# Nanobody variants against a thiamine-binding protein domain

The target is a thiamine-binding protein domain-containing protein from Actinomycetota.

Target sequence: MADITIEFTIEPFTDGAPGAHVTRAIEAVEALGISVEIGPFGSTVRVDETRAGEVLSALTTAAYANGATHVTIDTEKSASA

Starting design, a 119-residue nanobody: EVQLVESGGGVVQPGGSLRLSCAASGSTSGIRHEYWYRQAAGIERELIATINSHGRTYYVDSVKGRFTISRDNSENTMYLQMNSLRAEDTGLYYCAAWVREGDPYYEYWGQGTLVTVSS

Predicted complex (target, then binder):
Amino acid sequence: MADITIEFTIEPFTDGAPGAHVTRAIEAVEALGISVEIGPFGSTVRVDETRAGEVLSALTTAAYANGATHVTIDTEKSASA
Amino acid sequence: EVQLVESGGGVVQPGGSLRLSCAASGSTSGIRHEYWYRQAAGIERELIATINSHGRTYYVDSVKGRFTISRDNSENTMYLQMNSLRAEDTGLYYCAAWVREGDPYYEYWGQGTLVTVSS
Repeated sequence: MADITIEFTIEPFTDGAPGAHVTRAIEAVEALGISVEIGPFGSTVRVDETRAGEVLSALTTAAYANGATHVTIDTEKSASA
Repeated sequence: EVQLVESGGGVVQPGGSLRLSCAASGSTSGIRHEYWYRQAAGIERELIATINSHGRTYYVDSVKGRFTISRDNSENTMYLQMNSLRAEDTGLYYCAAWVREGDPYYEYWGQGTLVTVSS
């Protein structure tokens, strides 16, 4: 079974602490029991391919509900575990 | 790993233009996002503009319409065209990159290039 790497960025970008559009999206993914690696430029998630869709749904729903104006998502099969 | 080197900074009059360059070397195929930040004396470093690997750009309001970020993939170089410069644009300009190397992502920063806008 292959893992999927999901990389996402959520606009608007803010100086300093991330806004609610970012924090609520990360919280929504983590509520699924999935760890988010938070970087200064964006975030990544590694999940089993059968769960990738629910991650995408959670992050986009929460982001736009909390003020996101654009969400960029890149998905790719992960290197072998 | 990736090394980033900025160039193009200098002294310019208000209303003038400069083009900054950020040349990337090393494992550049993994670059996902690139950023320009600036830092004036005594102030926190601030984001100015971004470009991602698909060419999407983003600008903070203070530079929107005056600055243009672009990328030349064949040269592995990002540019910041700065027009209609103002005294408040004075500062040290850094480029940064978020790079996927295998599975982990790494952040890399340049050393900065100084831009001075003065009469």

The site spans a set of strands and their neighboring loops. The target's strands present acidic side chains (Glu7, Glu11, Asp74, Glu76) among threonines, His70 and Arg46. Its loops supply the aromatic rings of Phe13 and Phe41, as well as the small residues Ser78 to Ser80. Numbering runs sequentially along each chain and follows no antibody scheme.

All structures here are models, and the effects on binding are computed from them, not measured. Each trial makes one swap in the best design so far and is compared with that design.

## CDR3 and CDR1 against the strands

Trial 1 swaps the binder's tryptophan 98 to arginine; predicted target binding is greatly diminished. In the starting design, this CDR3 ring lies against the target's Glu7 and the stretch from Phe41 to Thr44. With arginine, the nanobody has no reliable placement. A flexible, charged chain probably cannot replace the broad, flat surface of the indole, even with an acid nearby.

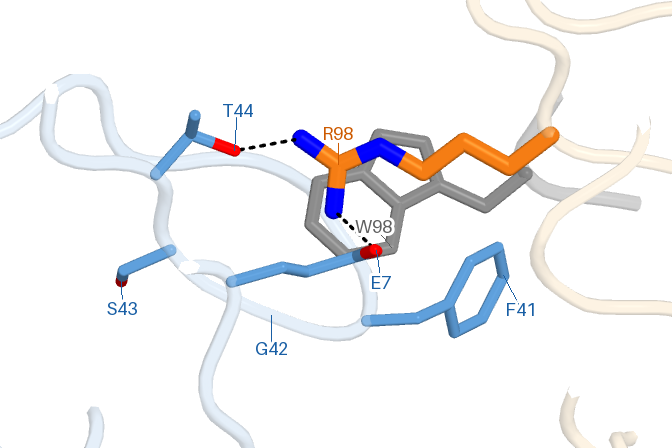
Tryptophan 98 to arginine, with the old side chain in gray, the new one in orange, and target residues including Glu7, Phe41 and Thr44 in blue. These views use one predicted model apiece and draw its polar contacts as dashes; the text counts only contacts that most of the models share.

In trial 2, the arginine 32 to asparagine form of the binder is predicted to grip the target far less tightly. Arg32, in CDR1, rests on the target's Glu7 and forms a salt bridge with Glu76. The variant's position on the target is uncertain. Asparagine is short and neutral, so it likely lacks both the reach and the charge for this acidic patch.

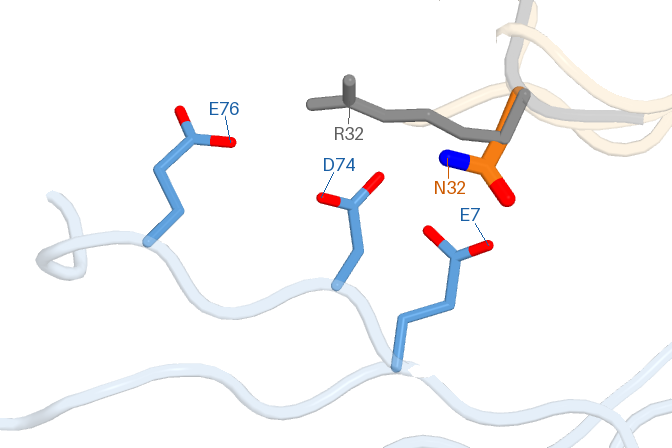
Arginine 32 to asparagine, overlaid on the earlier design's pose, near target Glu7, Asp74 and Glu76.

For arginine 100 to glutamine, trial 3, computed binding is much lower. Arg100 of CDR3 lies along the target's Thr5, hydrogen bonds to it and pairs with Glu76. Glutamine can still donate hydrogen bonds, yet no dependable complex emerges, which suggests that the positive charge matters.

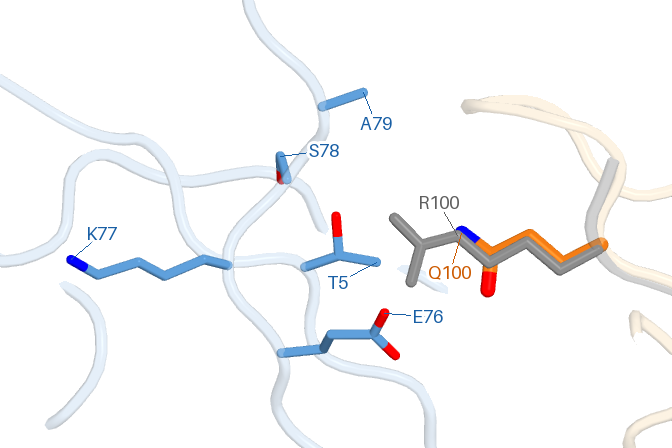
Arginine 100 to glutamine, superimposed on the earlier pose, with target Thr5 and Glu76 to Ala79.

Trial 4 swaps histidine 33 to valine in CDR1; modelled binding is sharply diminished. The starting design's His33 hydrogen bonds to the target's Glu7. Valine's nonpolar side chain cannot do that, and the variant cannot be placed with confidence. The ring's shape may count as well as its polarity.

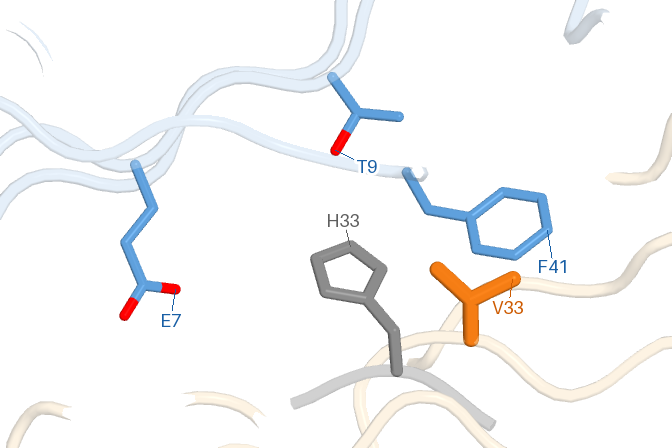
Histidine 33 to valine beside target Glu7, Thr9 and Phe41.

The aspartate 103 to serine form, trial 5, is expected to hold the target much less tightly. Asp103 in CDR3 makes a salt bridge with the target's Arg46 and a hydrogen bond to the backbone of Ala79. The serine variant has no well-defined binding mode. Although much of the site is acidic, this corner is basic and appears to need a negative partner.

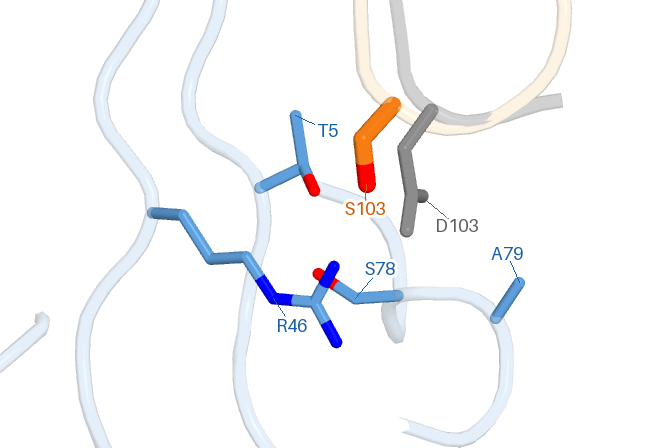
Aspartate 103 to serine, laid over the earlier pose, with target Arg46, Ser78 and Ala79.

## CDR2 and CDR3 near the target's loops and C-terminal stretch

For tyrosine 58 to arginine, trial 6, predicted binding is far lower. Tyr58 of CDR2 nestles against the target's Glu11, Pro12 and Phe13 and hydrogen bonds to the Phe13 backbone. Arginine could in principle pair with Glu11, but the model yields no convincing arrangement. The fit of the aromatic ring against this loop seems worth more than an added charge.

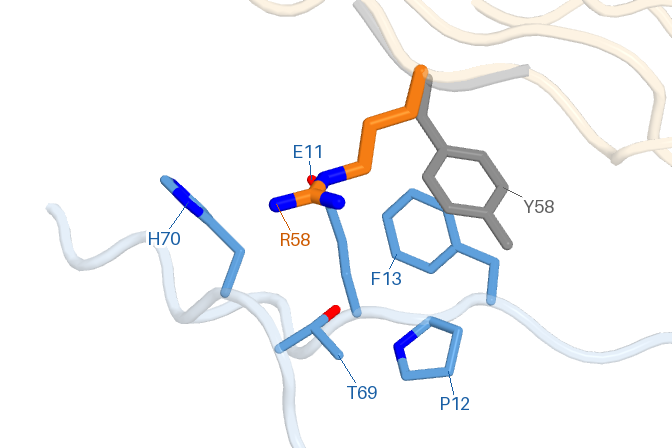
Tyrosine 58 to arginine, overlaid on the earlier pose, with target Glu11, Pro12, Phe13 and His70.

Trial 7 swaps arginine 100 to proline; computed binding is greatly diminished. Proline can supply neither the hydrogen bond to the target's Thr5 nor the salt bridge to Glu76, and it may also distort CDR3. As with glutamine, the placement becomes unreliable, and loss of the long cationic side chain is a plausible common cause.

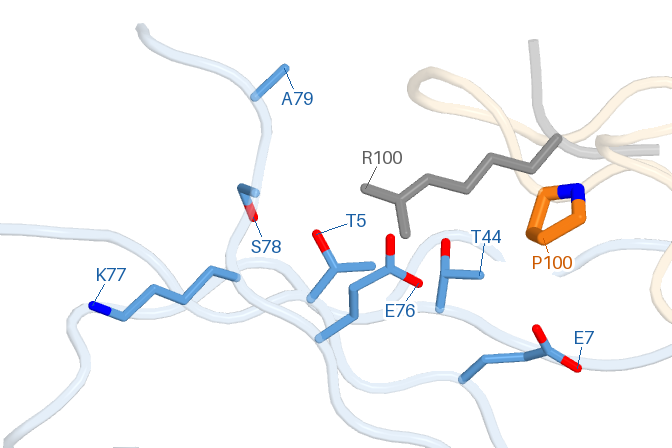
Arginine 100 to proline, set onto the earlier pose, among target residues including Thr5, Glu7 and Glu76.

In trial 8, the serine 53 to arginine form is predicted to grip the target more tightly. Ser53 in CDR2 only grazes the target's Asp74, whereas arginine forms salt bridges with Asp74 and Glu76. Its length and charge likely let it use acids that serine can hardly reach. Elsewhere, the binder's Asp103 comes to rest against the target's Ala79. This variant replaces the starting design as the best design so far.

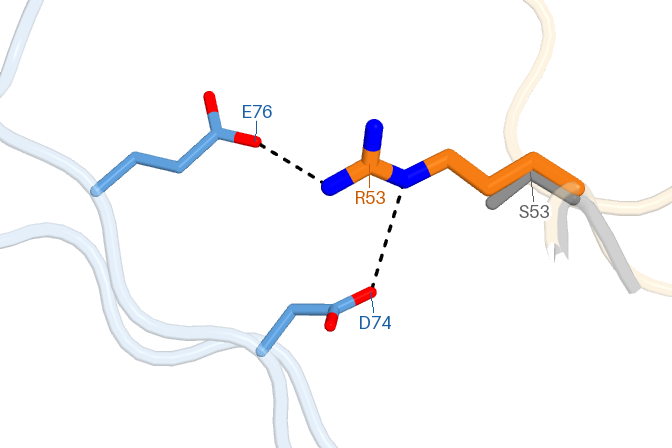
Serine 53 to arginine beside target Asp74 and Glu76.

For glycine 102 to leucine, trial 9, modelled binding is higher. With no side chain, Gly102 in CDR3 makes only glancing contact with the target's Ala79. Leucine settles against that alanine, and the added nonpolar contact probably accounts for the gain. Leu102 is carried forward with Arg53.

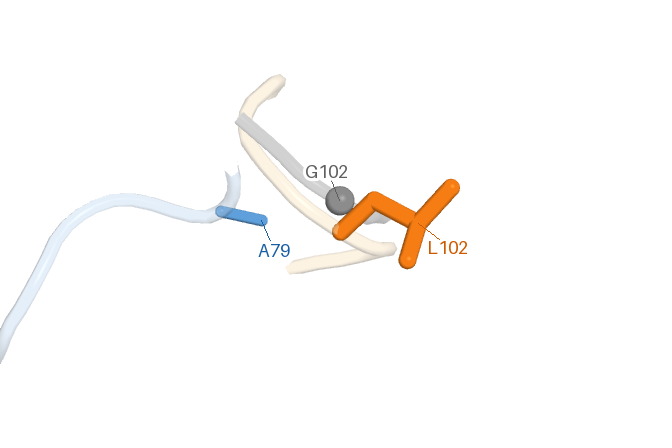
Glycine 102 to leucine next to target Ala79.

## The strand surface at Thr9, Glu11 and His70

Trial 10 swaps histidine 33 to arginine; predicted binding is strongly diminished. In the best design so far, His33 leans on the target's Thr9. Arginine keeps that contact and adds a hydrogen bond to it. However, the binder's His54 no longer rests on the target's Asp74, and Asp103 loses its packing and backbone hydrogen bond with the target's Ala79. The longer side chain may shift the nanobody as a whole. Taken with valine, this suggests a position suited to histidine's size and shape.

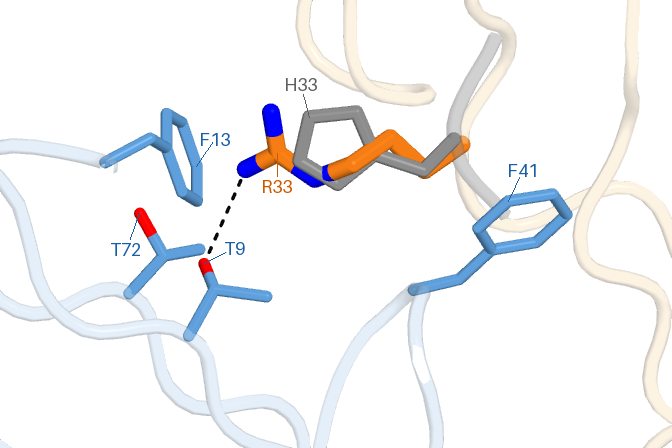
Histidine 33 to arginine among target Thr9, Phe13, Phe41 and Thr72.

The arginine 56 to serine form, trial 11, is computed to grip far less tightly. Arg56 in CDR2 forms a salt bridge with the target's Glu11, and it both lies against and hydrogen bonds to His70. Serine is presumably too small to span these partners and has no charge to offer. No trustworthy complex is found.

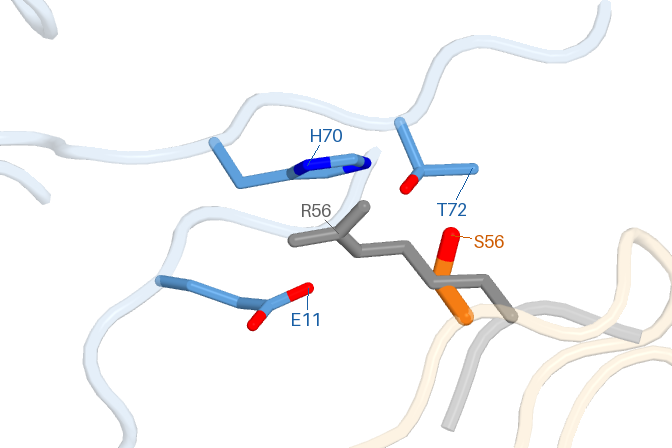
Arginine 56 to serine near target Glu11, His70 and Thr72.

For arginine 56 to asparagine, trial 12, expected binding is also much lower. The amide offers more hydrogen bonding than serine does, but the binding mode again stays unresolved. Polarity alone appears insufficient: engaging the target's Glu11 and His70 together seems to take arginine's reach and charge.

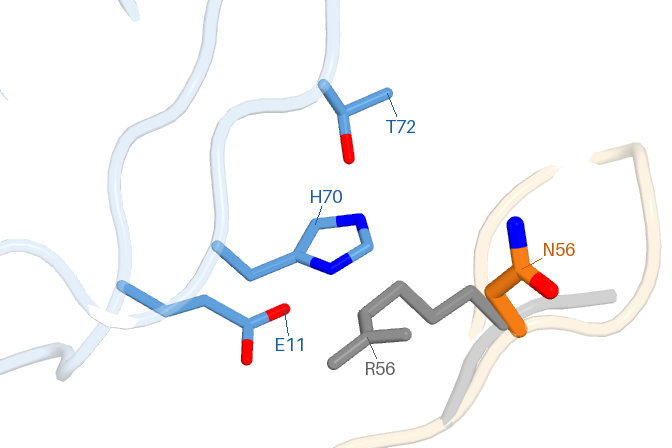
Arginine 56 to asparagine, superimposed on the earlier pose, with target Glu11, His70 and Thr72.

## The target's Phe41 and Phe13 loops

Trial 13 swaps glutamate 107 to methionine in CDR3; modelled binding is greatly diminished. Glu107 sits against the target's Pro40 and Phe41 without forming a salt bridge. Methionine would seem a reasonable match for these nonpolar neighbors, yet the variant cannot be positioned reliably. The contacts do not explain this result.

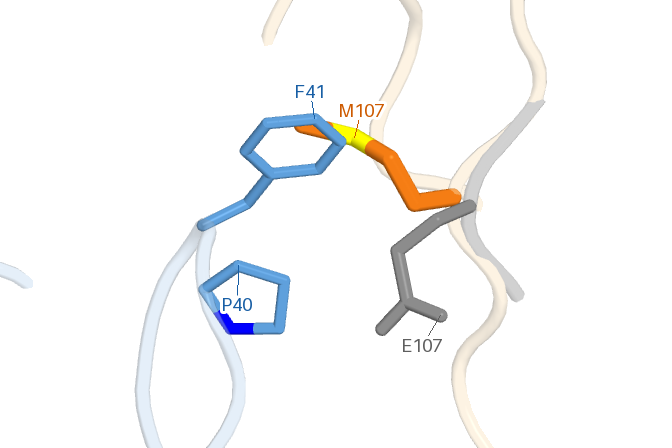
Glutamate 107 to methionine beside target Pro40 and Phe41.

In trial 14, the tyrosine 58 to proline form is predicted to hold the target far less tightly. The swap removes the aromatic side chain that covers the target's Glu11 to Phe13, and proline may strain the binder's backbone too. The model settles on no clear orientation for the nanobody.

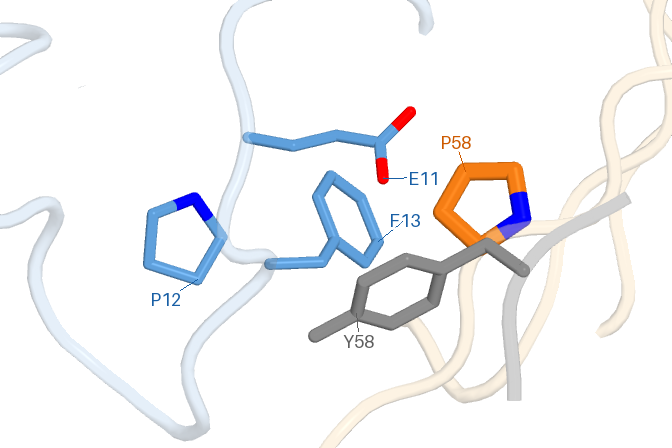
Tyrosine 58 to proline with target Glu11, Pro12 and Phe13.

For tyrosine 58 to lysine, trial 15, computed binding is much lower. Like arginine, lysine offers a positive charge for the target's Glu11 but gives no credible complex. Arginine, proline and lysine all lack tyrosine's ring and hydroxyl, which suggests that the Phe13 loop favors flat packing combined with a hydrogen bond.

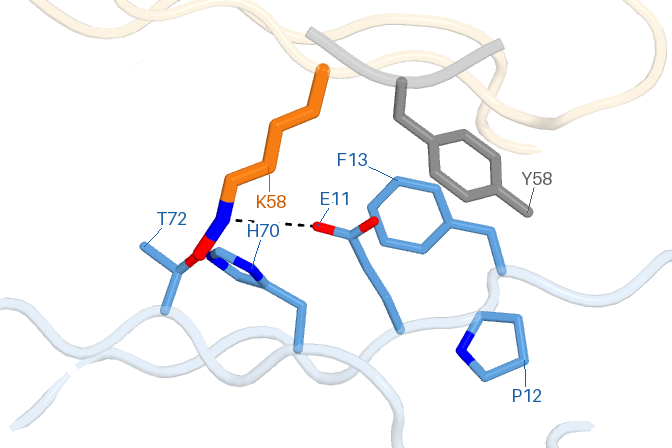
Tyrosine 58 to lysine near target Glu11, Pro12, Phe13 and His70.

## CDR2 by the target's Thr72 and Asp74, and the CDR3 loop

Trial 16 swaps arginine 53 back to serine while keeping Leu102; predicted binding is sharply diminished. Serine cannot make the salt bridges to the target's Asp74 and Glu76, and the nanobody's placement becomes doubtful. The direction agrees with trial 8, though the contacts do not fully explain so large a drop, since the starting design also has serine here.

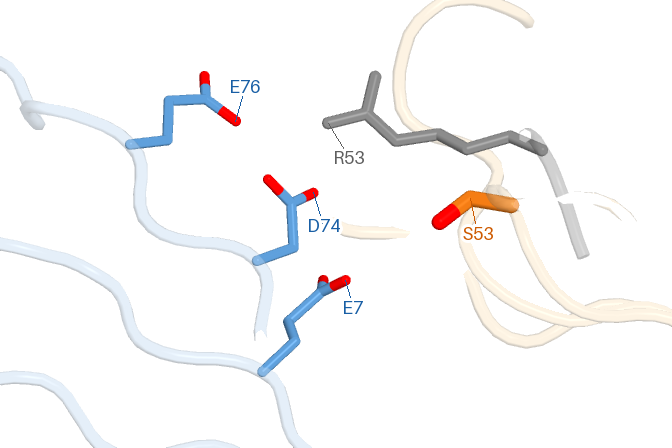
Arginine 53 to serine with target Glu7, Asp74 and Glu76.

The proline 104 to aspartate form, trial 17, is expected to grip the target more tightly. Neither residue keeps a consistent contact with the target from this CDR3 position, and the binder's Trp98 actually loses its contact with the target's Glu7. The contacts therefore do not account for the gain, although releasing proline's constraint on the loop might. Asp104 joins Arg53 and Leu102 in the best design so far.

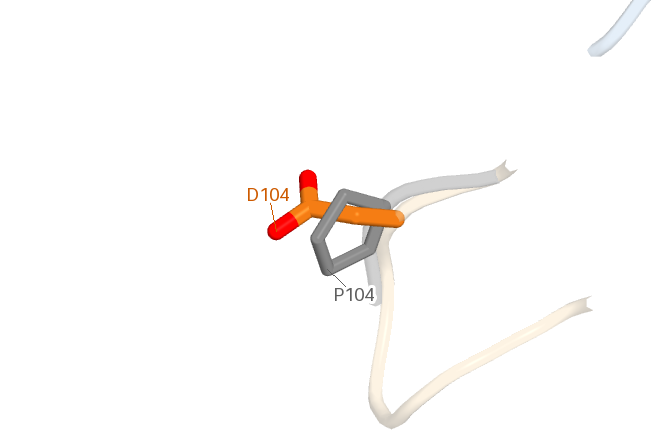
Proline 104 to aspartate, with no target residue near enough to be drawn.

For asparagine 52 to arginine, trial 18, modelled binding is far lower. Asn52 in CDR2 just brushes the target's Thr72. Arginine hydrogen bonds to the target's Thr9 and Thr72, pairs with Glu11 and presses against Phe13 and Thr72. Meanwhile, the binder's His54 loses both its hydrogen bond and its packing with the target's Asp74. Making room for arginine may displace CDR2 at a cost that the new contacts do not repay, and Asn52 stays.

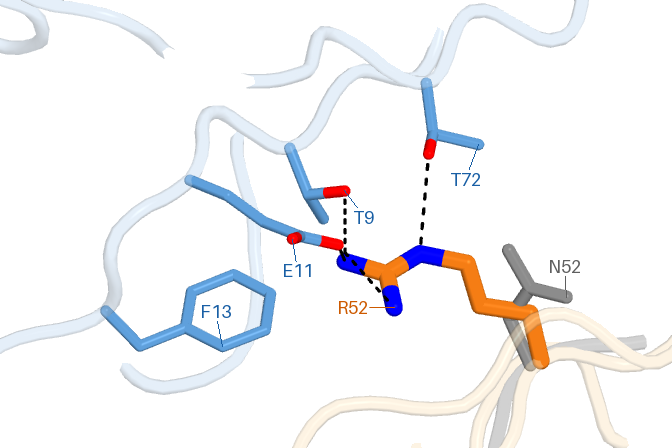
Asparagine 52 to arginine among target Thr9, Glu11, Phe13 and Thr72.

## The interface as a whole

The top-ranked variant is that of trial 17, combining serine 53 to arginine, glycine 102 to leucine and proline 104 to aspartate. Its predicted binding is far better than the starting design's, and its interface is modelled with moderate confidence.

Final design: EVQLVESGGGVVQPGGSLRLSCAASGSTSGIRHEYWYRQAAGIERELIATINRHGRTYYVDSVKGRFTISRDNSENTMYLQMNSLRAEDTGLYYCAAWVRELDDYYEYWGQGTLVTVSS

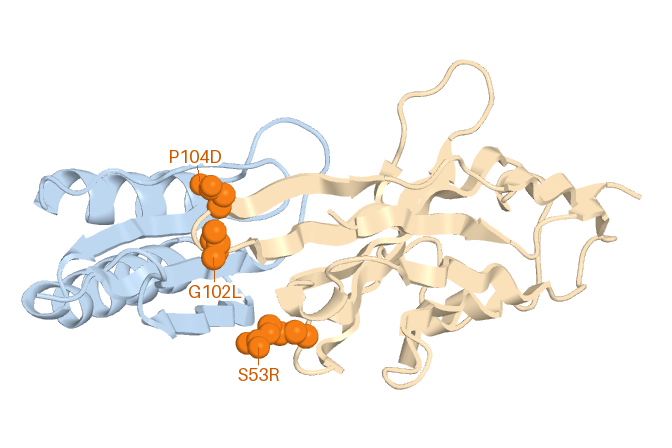
The final complex, with the target in pale blue, the binder in pale orange and the side chains that differ from the start as orange spheres.

The predictions favor long, positively charged side chains aimed at the target's acids. In the final design, the binder's Arg32 pairs with Glu7, Asp74 and Glu76, Arg53 with Asp74, Arg56 with Glu11, and Arg100 with Glu76. Opposite the target's Arg46 the preference reverses, and binder position 103 does better with aspartate than with serine.

They also favor aromatic cover for the target's loops, with the binder's Tyr58 on Phe13 and Trp98 on Phe41. The binder's Tyr35, Tyr37 and Trp109 surround that same Phe41, though no trial varies them. In CDR3, leucine at 102 provides a nonpolar partner for the target's Ala79, while aspartate at 104 and glutamate at 107 are preferred for reasons the contacts leave open.

The swaps to avoid, on these predictions, are those that shorten or neutralize the salt-bridging residues, replace Tyr58 or Trp98 with non-aromatic side chains, or exchange His33 for valine. Arginine is not a general remedy either. It is favored at binder position 53, where it adds salt bridges and leaves the other contacts intact, and disfavored at 33 and 52, where its new contacts come with losses elsewhere in the interface.